# Fitting a minibinder to an AraC effector-binding domain-containing protein

Let's begin with the surface our binder covers. On one side, a target loop offers glycine, methionine, proline and valine to pack against. On the other, helices present a leucine and a methionine beside two acidic side chains. This surface belongs to an AraC effector-binding domain-containing protein from Bacillaceae.

The target sequence: MQSQCQSCGMPLVDEKLLGTEKEGQVSQEYCTYCYGEGEFKQPNLTIKEMIEICVLHLKEDGMGEDEARQMLASFLPSLKRWRKSESIKPVVIEKDAFNVVGVAARTSNANEITAQAKISHLWSAFYEQNVAQQISNQVNRAVTYGLYSDYESDVNGHYTLTLGMEVSAIDEIPEGMEAKSIPAAKYLVFTSEKGPITEVVIKAWQDIWAWFGNSQEERTYTGDFEKYDERCANPNEAQVDIYIAIK

Our starting minibinder, 71 residues long: QFRLKWDPGDLIANFRQIADYMGDDATPDEHMEAWHLFLRYDHRMRRAGGNPDDPEVAEAMRAIRRWLAAR

Computed backbone of the complex, before any changes:
């Protein structure tokens, strides 16, 4: 049973909230408001129309229309009903242990939607301070890593983002930087769409979260990373691979 | 009086506190309404940096409490 309705996001905390399948079995994914007898009750509803319906309800409760729209637009696409990419087939690879040196920040997804967000500032620091140029023993100077590590728990907890370079050896670490050692692991590799770099990376993470929600694969949280290579030379037409460690 | 222990990283755990308070006789309509009231509270709490004493956050919590009391 899913923790939330995959159409509207309502938590499925009681069996009476569940919709029904064609044969009358309780749904494991959708609530009774959205789904019954194996079909969506509004099967032709677009995600934009769903957002507008929810905006009306949130407006009645005092939320600004634009704020509600923005929240729903960031939330609903992660649900199974609204994902475009149910057919995504990531590539499985095995990768040996490796090391990254770079600048790091401790944050969480909850923090990143507030005014105290750290990720964009860390990227600004990475370029403005010429971080890549200060790192010795680089394996490939053309590749930048956005490494997620030191997970407190799962995707919902605190983690460390390190922006840096893969290195063949850890010698002296420059002032203000950290070294991260990532164990050998099996990865699912997700390739982003091509487009404006921030948009395609955000969308790729949303697709990844949705993909794992419908998969039997289990994340290990031993180190996940965004790999930025020559496909990112034009930030308006960029493409990024995201590596997710699995059991 | 209903009191919510807010966790910015666990939306389901937050809402379950409201669902538990409503009890086993709560209807699907009541869960949907509670969900919308909770979303308003959660949004204001995030905007306030997690400060429950923010006036808009306090108003959202009062709305939840009034609704729970009236049902």
């Amino acid at each position: 049973m899913q923790s939330q309705c995959q159409s509207c996001g309502m938590p499925l905390v009681d069996e009476k909230l569940l919709g029904t399948e064609k044969e009358g079995q309780v749904s494991q994914e959708y609530c009774t408001y959205c789904y019954g007898e194996g079909e969506f009750k509004q099967p032709n509803l677009t995600i934009k129309e769903m957002i507008e319906i929810c905006v009306l309800h949130l407006k009645e409760d005092g939320m600004g229309e634009d704020e509600a729209r923005q929240m729903l637009a960031s939330f609903l696409p992660s649900l199974k009903r609204w994902r475009k990419s149910e057919s995504i087939k990531p590539v499985v690879i095995e990768k040996d242990a490796f090391n990254v040196v770079g600048v790091a920040a401790r944050t969480s997804n909850a923090n990143e939607i507030t005014a105290q967000a750290k990720i964009s500032h860390l990227w600004s620091a990475f370029y403005e301070q010429n971080v890549a140029q200060q790192i010795s023993n680089q394996v490939n100077r053309a590749v930048t890593y956005g490494l997620y590590s030191d997970y407190e728990s799962d995707v919902n907890g605190h983690y460390t983002l390190t922006l840096g370079m893969e290195v063949s050896a850890i010698d002296e670490i420059p002032e203000g930087m950290e070294a991260k050692s990532i164990p050998a692991a099996k990865y699912l590799v997700f390739t982003s769409e091509k487009g404006p770099i921030t948009e395609v990376v955000i969308k790729a993470w949303q697709d990844i979260w949705a993909w794992f929600g419908n998969s039997q694969e289990e994340r290990t949280y031993t180190g996940d990373f965004e790999k930025y290579d020559e496909r990112c030379a034009n930030p308006n037409e960029a493409q990024v691979d995201i590596y997710i460690a699995i059991k | 009086q209903f009191r919510l222990k807010w966790d910015p990283g666990d939306l389901i755990a937050n809402f379950r506190q409201i669902a538990d308070y409503m009890g086993d006789d709560a209807t699907p309509d009541e869960h949907m309404e509670a969900w919308h009231l909770f979303l308003r509270y959660d949004h204001r709490m995030r905007r306030a940096g997690g400060n429950p004493d923010d006036p808009e956050v306090a108003e959202a919590m009062r709305a939840i409490r009034r609704w729970l009391a009236a049902r």

Every structure and binding outcome we discuss comes from a model, and none has been measured. Each mutant is made from, and compared with, the best binder so far, which we call the working design.

## 1. Pro28Phe and Asp29Met

Pro28Phe and Asp29Met, placed in the starting design, shift predicted binding unfavorably. At the start of the binder's second helix, Pro28 rests against target Thr32 and Tyr33, while Asp29 hydrogen-bonds to that tyrosine. Larger, nonpolar replacements may disturb this arrangement, but the mutant's placement is too uncertain to tell. We keep the starting design.

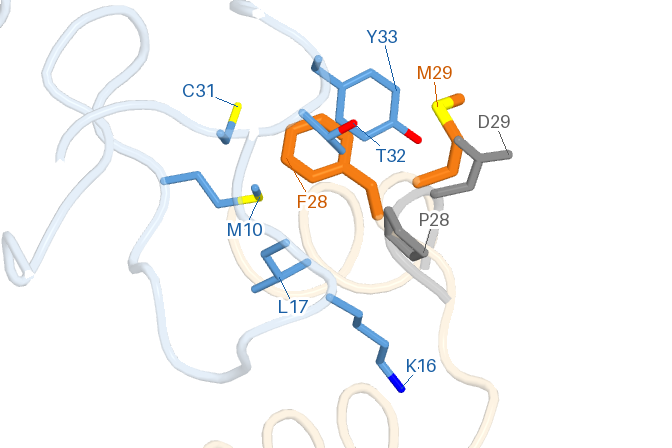
Pro28Phe and Asp29Met, overlaid on the earlier pose near target Thr32 and Tyr33, with old side chains gray, new ones orange and target residues blue. Each close-up shows one of several predicted models, with close polar atoms joined by dashes; the text follows the consensus of the predictions, so the two can differ.

## 2. Leu37Lys

For the Leu37Lys mutant, we'd expect stronger binding than the working design's. Leucine, in the second helix, lies against target Asp61 and offers nothing to its charge. Lysine forms a salt bridge with it, and binder Glu33 no longer sits close to that acid. Better charge pairing is the likely explanation, and we carry Lys37 forward.

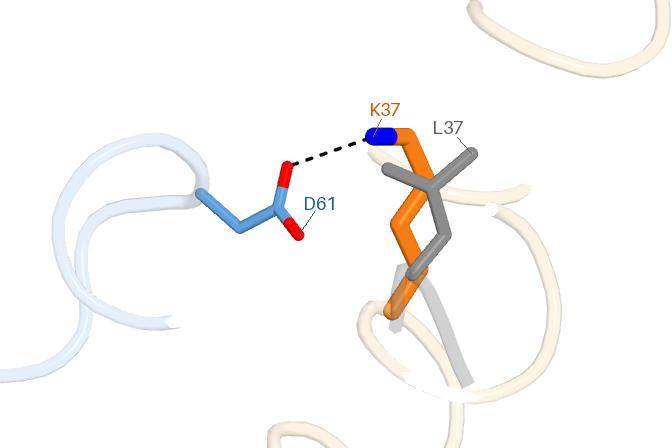
Leu37Lys beside target Asp61.

## 3. Trp35Thr

Here we examine Trp35Thr, which diminishes predicted binding. From the second helix, tryptophan spreads across target Gly9, Met10, Pro11 and Phe75, whereas threonine reaches only the proline. Binder Glu33 also returns to the vicinity of target Asp61. Threonine is probably too small to cover this nonpolar patch, so Trp35 stays.

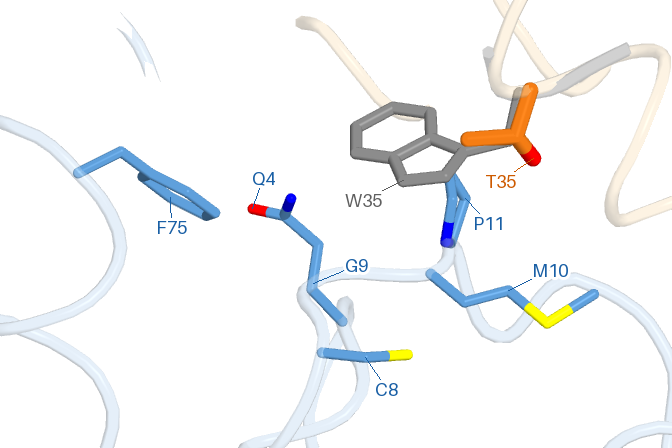
Trp35Thr with target Gly9, Met10, Pro11 and Phe75.

## 4. Met32Trp

Met32Trp, placed in the working design, leaves predicted binding where it was. This second-helix methionine touches target Met10 and Tyr33. Tryptophan keeps the tyrosine and exchanges Met10 for target Cys8 and His57, while binder Pro28 and Asp29 lose their backbone hydrogen bonds to the tyrosine. Gains and losses seem to cancel, and we retain Met32.

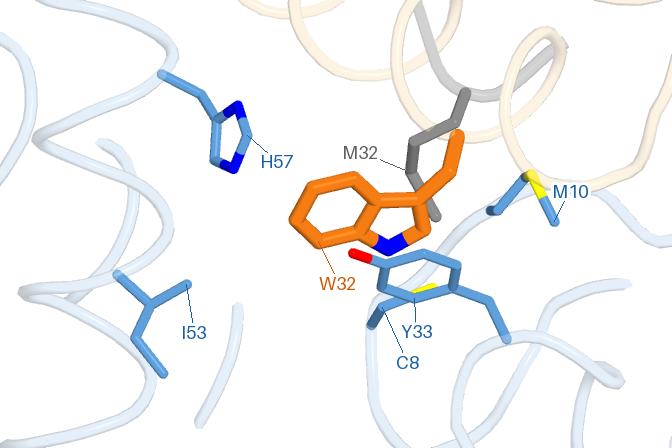
Met32Trp among target Cys8, Met10, Tyr33 and His57.

## 5. Arg16Leu and His31Arg

With Arg16Leu and His31Arg, we'd expect binding on par with the working design's. In the first helix, Leu16 meets target Val13 as arginine does. In the second, Arg31 keeps histidine's contact with target Leu17, adding target Val13 and a salt bridge to target Asp14. The additions bring no net benefit, and we adopt neither substitution.

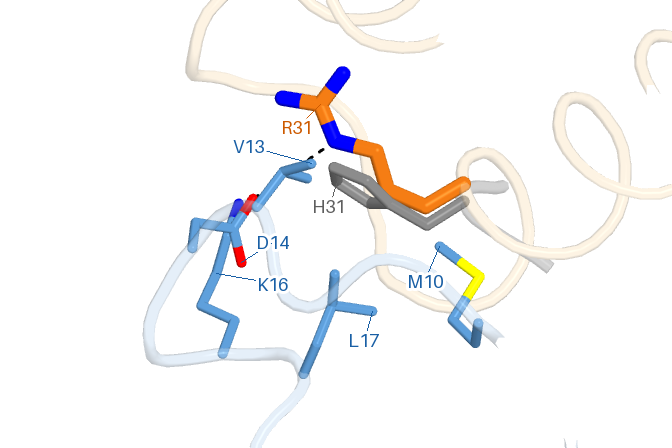
His31Arg near target Val13, Asp14 and Leu17.

## 6. His31Arg

Now we examine His31Arg alone, and modelled binding is diminished. The bridge to target Asp14 forms again, but binder Ala26 loses its backbone hydrogen bond to target Lys16. Accommodating arginine may cost more than the bridge repays, and the comparison suggests that Arg16Leu offsets that cost in the previous mutant. His31 stays.

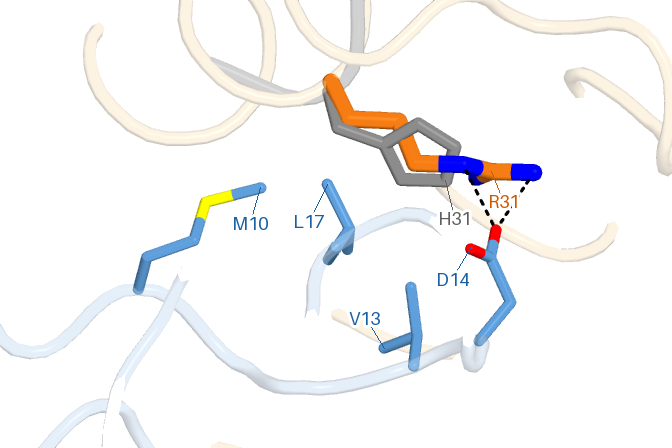
His31Arg near target Asp14 and Leu17, with the old binder overlaid on the new pose.

## 7. Arg40Lys

Putting Arg40Lys into the working design shifts predicted binding favorably. At this second-helix position, both residues hydrogen-bond to the backbone of target Asp61 and lean on target Met63, although lysine drops the packing against the aspartate. Its slimmer tip may fit more easily, but the contacts don't explain the gain. We carry Lys40 forward.

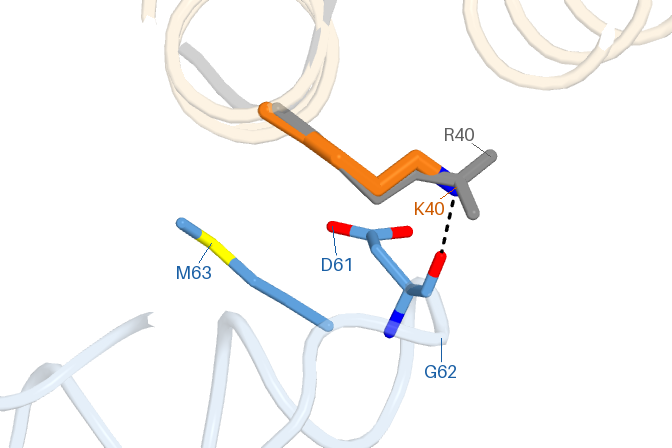
Arg40Lys beside target Asp61, Gly62 and Met63.

## 8. Trp35Leu and Arg44Asn

For Trp35Leu with Arg44Asn, we'd expect far weaker binding than the working design's. Leu35 holds target Met10 and Pro11 but gives up Gly9 and Phe75. Farther along the second helix, Arg44's salt bridge to target Glu67 disappears, and the short, neutral asparagine finds no lasting partner. Either loss could matter, and we take neither substitution.

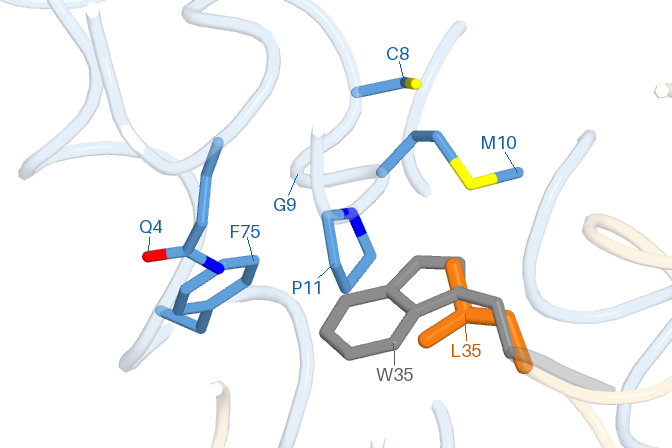
Trp35Leu with target Gly9, Met10, Pro11 and Phe75.

## 9. Glu33Lys and Trp35Phe

Here we examine Glu33Lys with Trp35Phe, and predicted binding is enhanced. Lys33 has no steady target partner, but it removes a negative charge from beside target Asp61. Phe35 covers target Gly9, Met10, Pro11 and Phe75, just as tryptophan does. Relieved repulsion and a compact aromatic ring could each help. We can't separate them, and both join the working design.

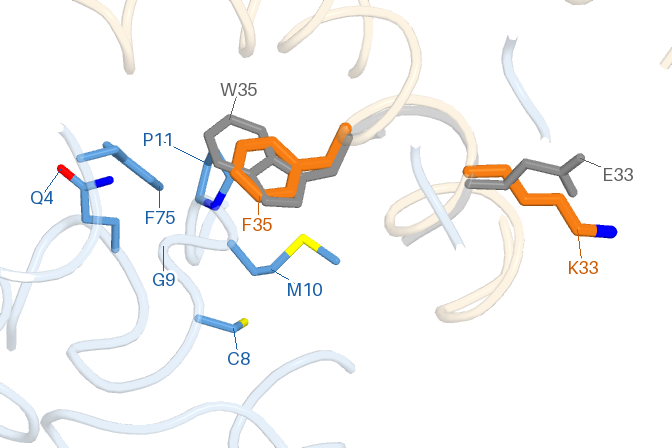
Trp35Phe and Glu33Lys, with target Gly9, Met10, Pro11 and Phe75.

## 10. Phe15Met and Leu39His

Phe15Met and Leu39His, placed in the working design, shift predicted binding very unfavorably. In the first helix, Phe15 spans target Pro11 and Val13, while methionine keeps only the proline. In the second, Leu39 touches target Leu58 and Met71, and histidine trades that leucine for target Phe75. Binder His36 also loses target Leu58. Nonpolar packing may suffer at both sites, and we leave the pair behind.

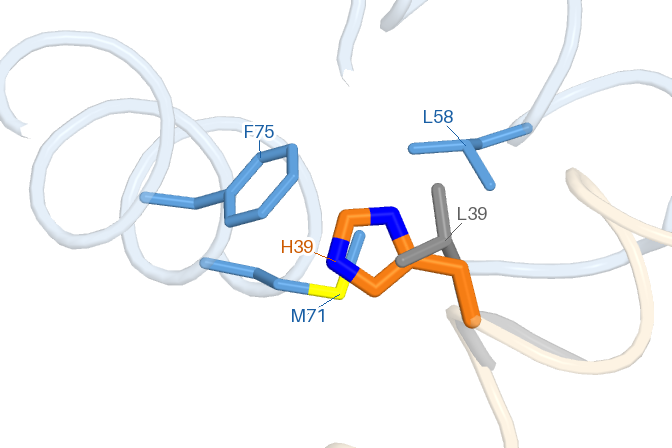
Leu39His among target Leu58, Met71 and Phe75.

## 11. Ile12His and Leu39Gln

For Ile12His with Leu39Gln, we'd expect binding to be stronger than the working design's. Ile12, in the first helix, lies against target Ser3, Gln4 and Pro11. Histidine touches target Ser3 and Val13 and hydrogen-bonds to the serine's backbone, which an isoleucine side chain cannot do. Gln39, though polar, preserves the contacts with target Leu58 and Met71. The new hydrogen bond plausibly contributes, but credit belongs to the pair, and both go forward.

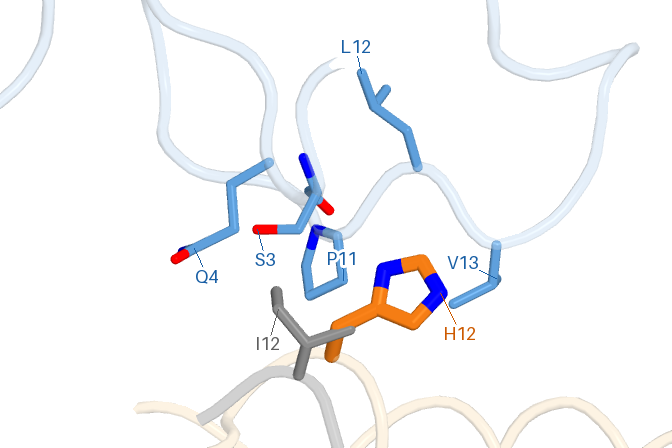
Ile12His near target Ser3, Gln4, Pro11 and Val13.

## 12. Arg16Lys and Ala26Arg

Next we examine Arg16Lys with Ala26Arg, and computed binding is greatly diminished. Lys16 maintains the contact with target Val13. In the binder's loop, Arg26 gains a salt bridge to target Asp14, but loses alanine's backbone hydrogen bond to target Lys16 and brings positive charge near that lysine. This exchange may be costly, though neither substitution is tested alone. We keep neither.

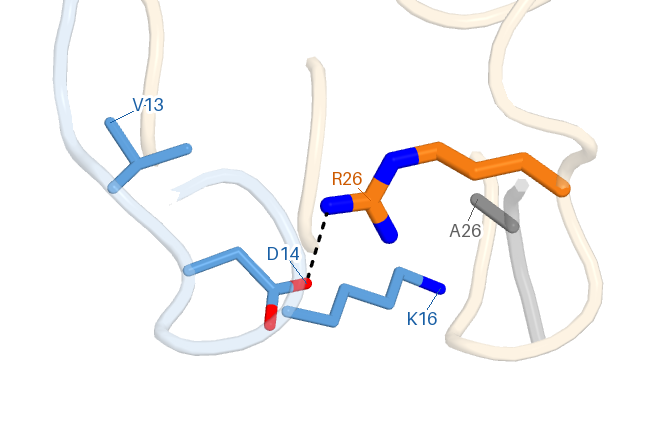
Ala26Arg near target Val13, Asp14 and Lys16.

## 13. Phe15Ser and Ala26Leu

Introducing Phe15Ser and Ala26Leu shifts predicted binding unfavorably. Leu26 preserves the backbone hydrogen bond to target Lys16. Ser15, like methionine earlier, touches target Pro11 but misses Val13. That recurring loss suggests the broad phenyl ring matters, although each mutant carries a second substitution. The working design is unchanged.

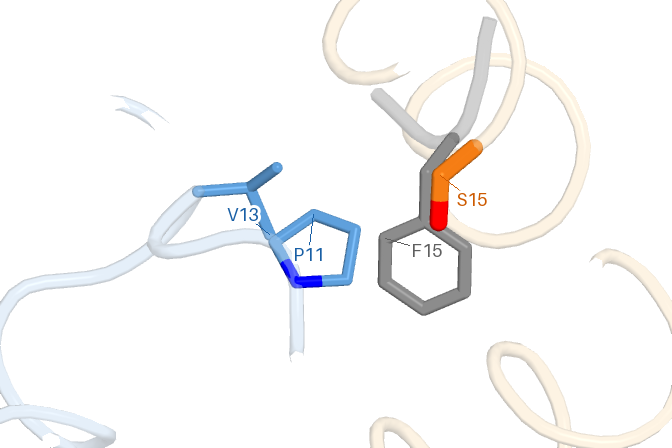
Phe15Ser beside target Pro11 and Val13.

## 14. Lys40Ser

For the Lys40Ser mutant, we'd expect weaker binding than the working design's. Serine loses lysine's hydrogen bond to the target backbone and only grazes target Leu58, Asp61 and Met63. Nearby, binder Arg44 exchanges its salt bridge for a hydrogen bond to the backbone of target Gly62. Serine seems too short for this site, so Lys40 stays.

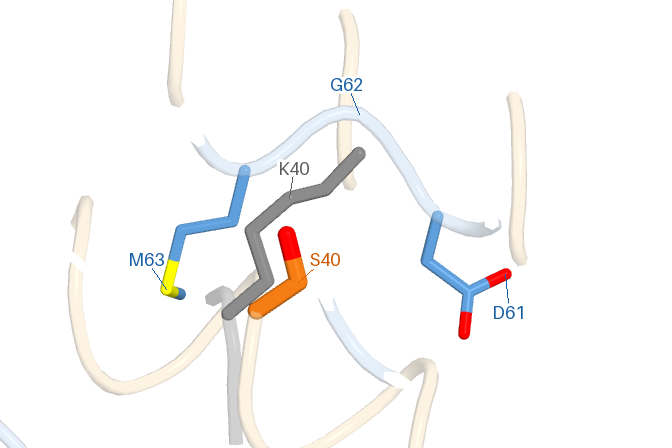
Lys40Ser beside target Asp61, Gly62 and Met63.

## 15. Lys40Leu

Here we examine Lys40Leu, and predicted binding is essentially unaffected. Leucine also lacks the hydrogen bond, and binder Arg44 again loses its bridge, yet leucine stays packed against target Asp61 and Met63. Set beside serine, this suggests that filling the space matters more than charge or hydrogen bonding. We continue with Lys40.

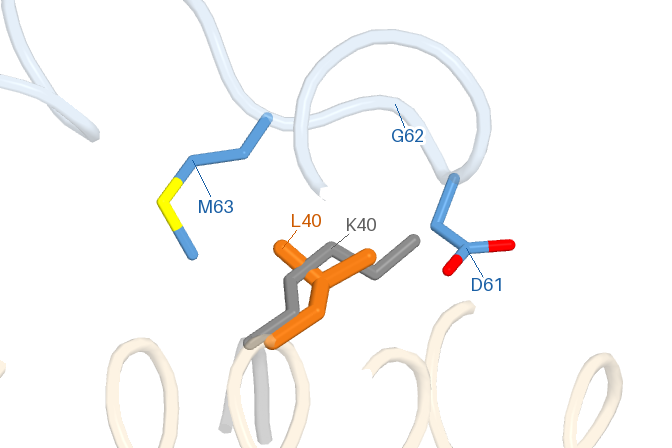
Lys40Leu beside target Asp61, Gly62 and Met63.

## 16. Pro28Ala and Asp29Glu

Pro28Ala and Asp29Glu, placed in the working design, leave modelled binding about where it was. Contact from position 28 to target Lys16 goes, as does some hydrogen bonding to target Tyr33. Still, Ala28 rests on the tyrosine and Glu29 keeps a backbone hydrogen bond to it, which may be enough. Neither is carried forward.

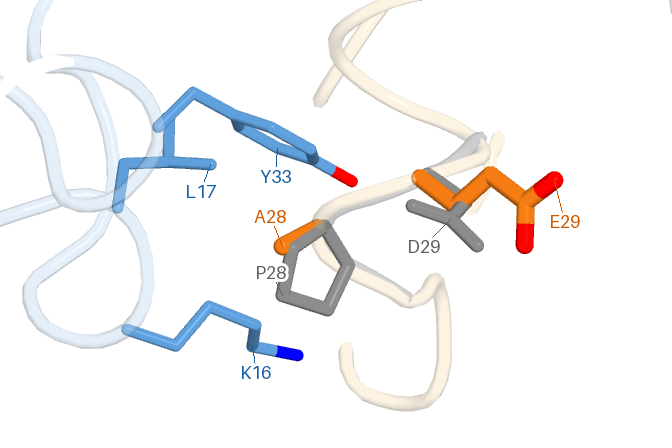
Pro28Ala and Asp29Glu near target Lys16, Leu17 and Tyr33.

## 17. His36Arg

With His36Arg, we'd expect binding to fall below the working design's. Midway along the second helix, histidine nestles against target His57 and Leu58. Arginine merely brushes target Cys8, Cys54, Leu58 and Asp61, and binder Pro28 loses its hold on target Tyr33. A compact ring apparently fits better than a long, charged chain, and His36 stays.

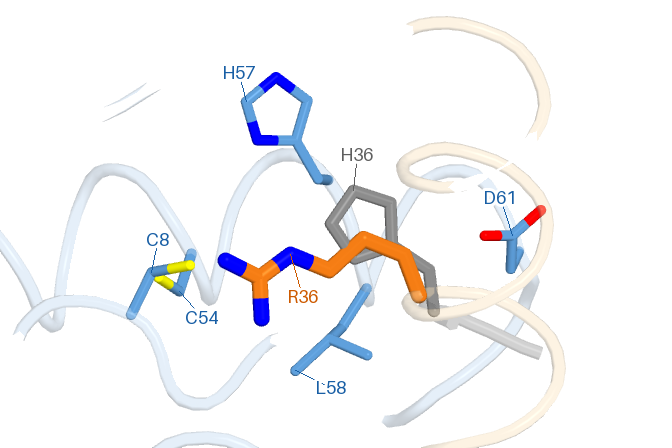
His36Arg among target Cys8, Cys54, His57, Leu58 and Asp61.

## 18. Lys37His

Here we examine Lys37His, which has little effect on predicted binding. Histidine touches target Asp61 without the salt bridge, and binder Lys40 loses its hydrogen bond there. However, binder Lys33 now bridges to the aspartate and binder His36 hydrogen-bonds to it, so the neighbors seem to compensate. We retain Lys37.

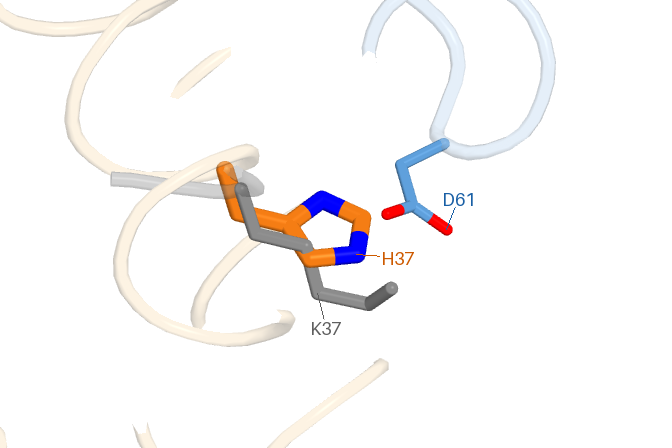
Lys37His beside target Asp61.

## What this target wants from a binder

Our best design overall is mutant 11, carrying Ile12His, Glu33Lys, Trp35Phe, Leu37Lys, Leu39Gln and Arg40Lys. It is predicted to bind far better than the start, with a confidently modelled interface.

Its sequence: QFRLKWDPGDLHANFRQIADYMGDDATPDEHMKAFHKFQKYDHRMRRAGGNPDDPEVAEAMRAIRRWLAAR

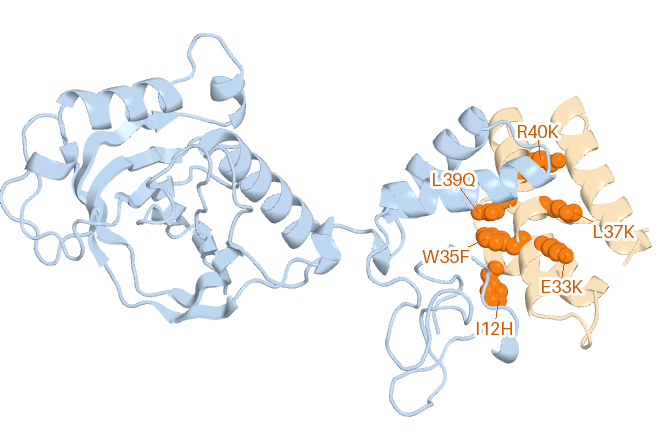
The whole final complex, with the target pale blue, the binder pale orange and side chains that differ from the start as orange spheres.

The binder's second helix carries most of the interface, supported by the first. Over the target loop from Gly9 to Val13, the predictions favor aromatic rings at binder positions 15 and 35. They also favor histidine at 36 and, as a pair, His12 and Gln39.

Around target Asp61, they favor a binder lysine within salt-bridging reach, from position 37 or perhaps 33, and a side chain at 40 that is long enough to pack, with lysine or leucine preferred. Binder Arg44 and Arg47 supply matching charge for target Glu67, though neither is tested alone.

The predictions caution against small side chains at binder positions 35 and 40 and arginine at 31 or 36. Less certainly, they disfavor an acid at 33, arginine at 26, and bulky nonpolar residues at 28 and 29. And when a substitution offers a new salt bridge, check which backbone hydrogen bonds and packing it gives up in return.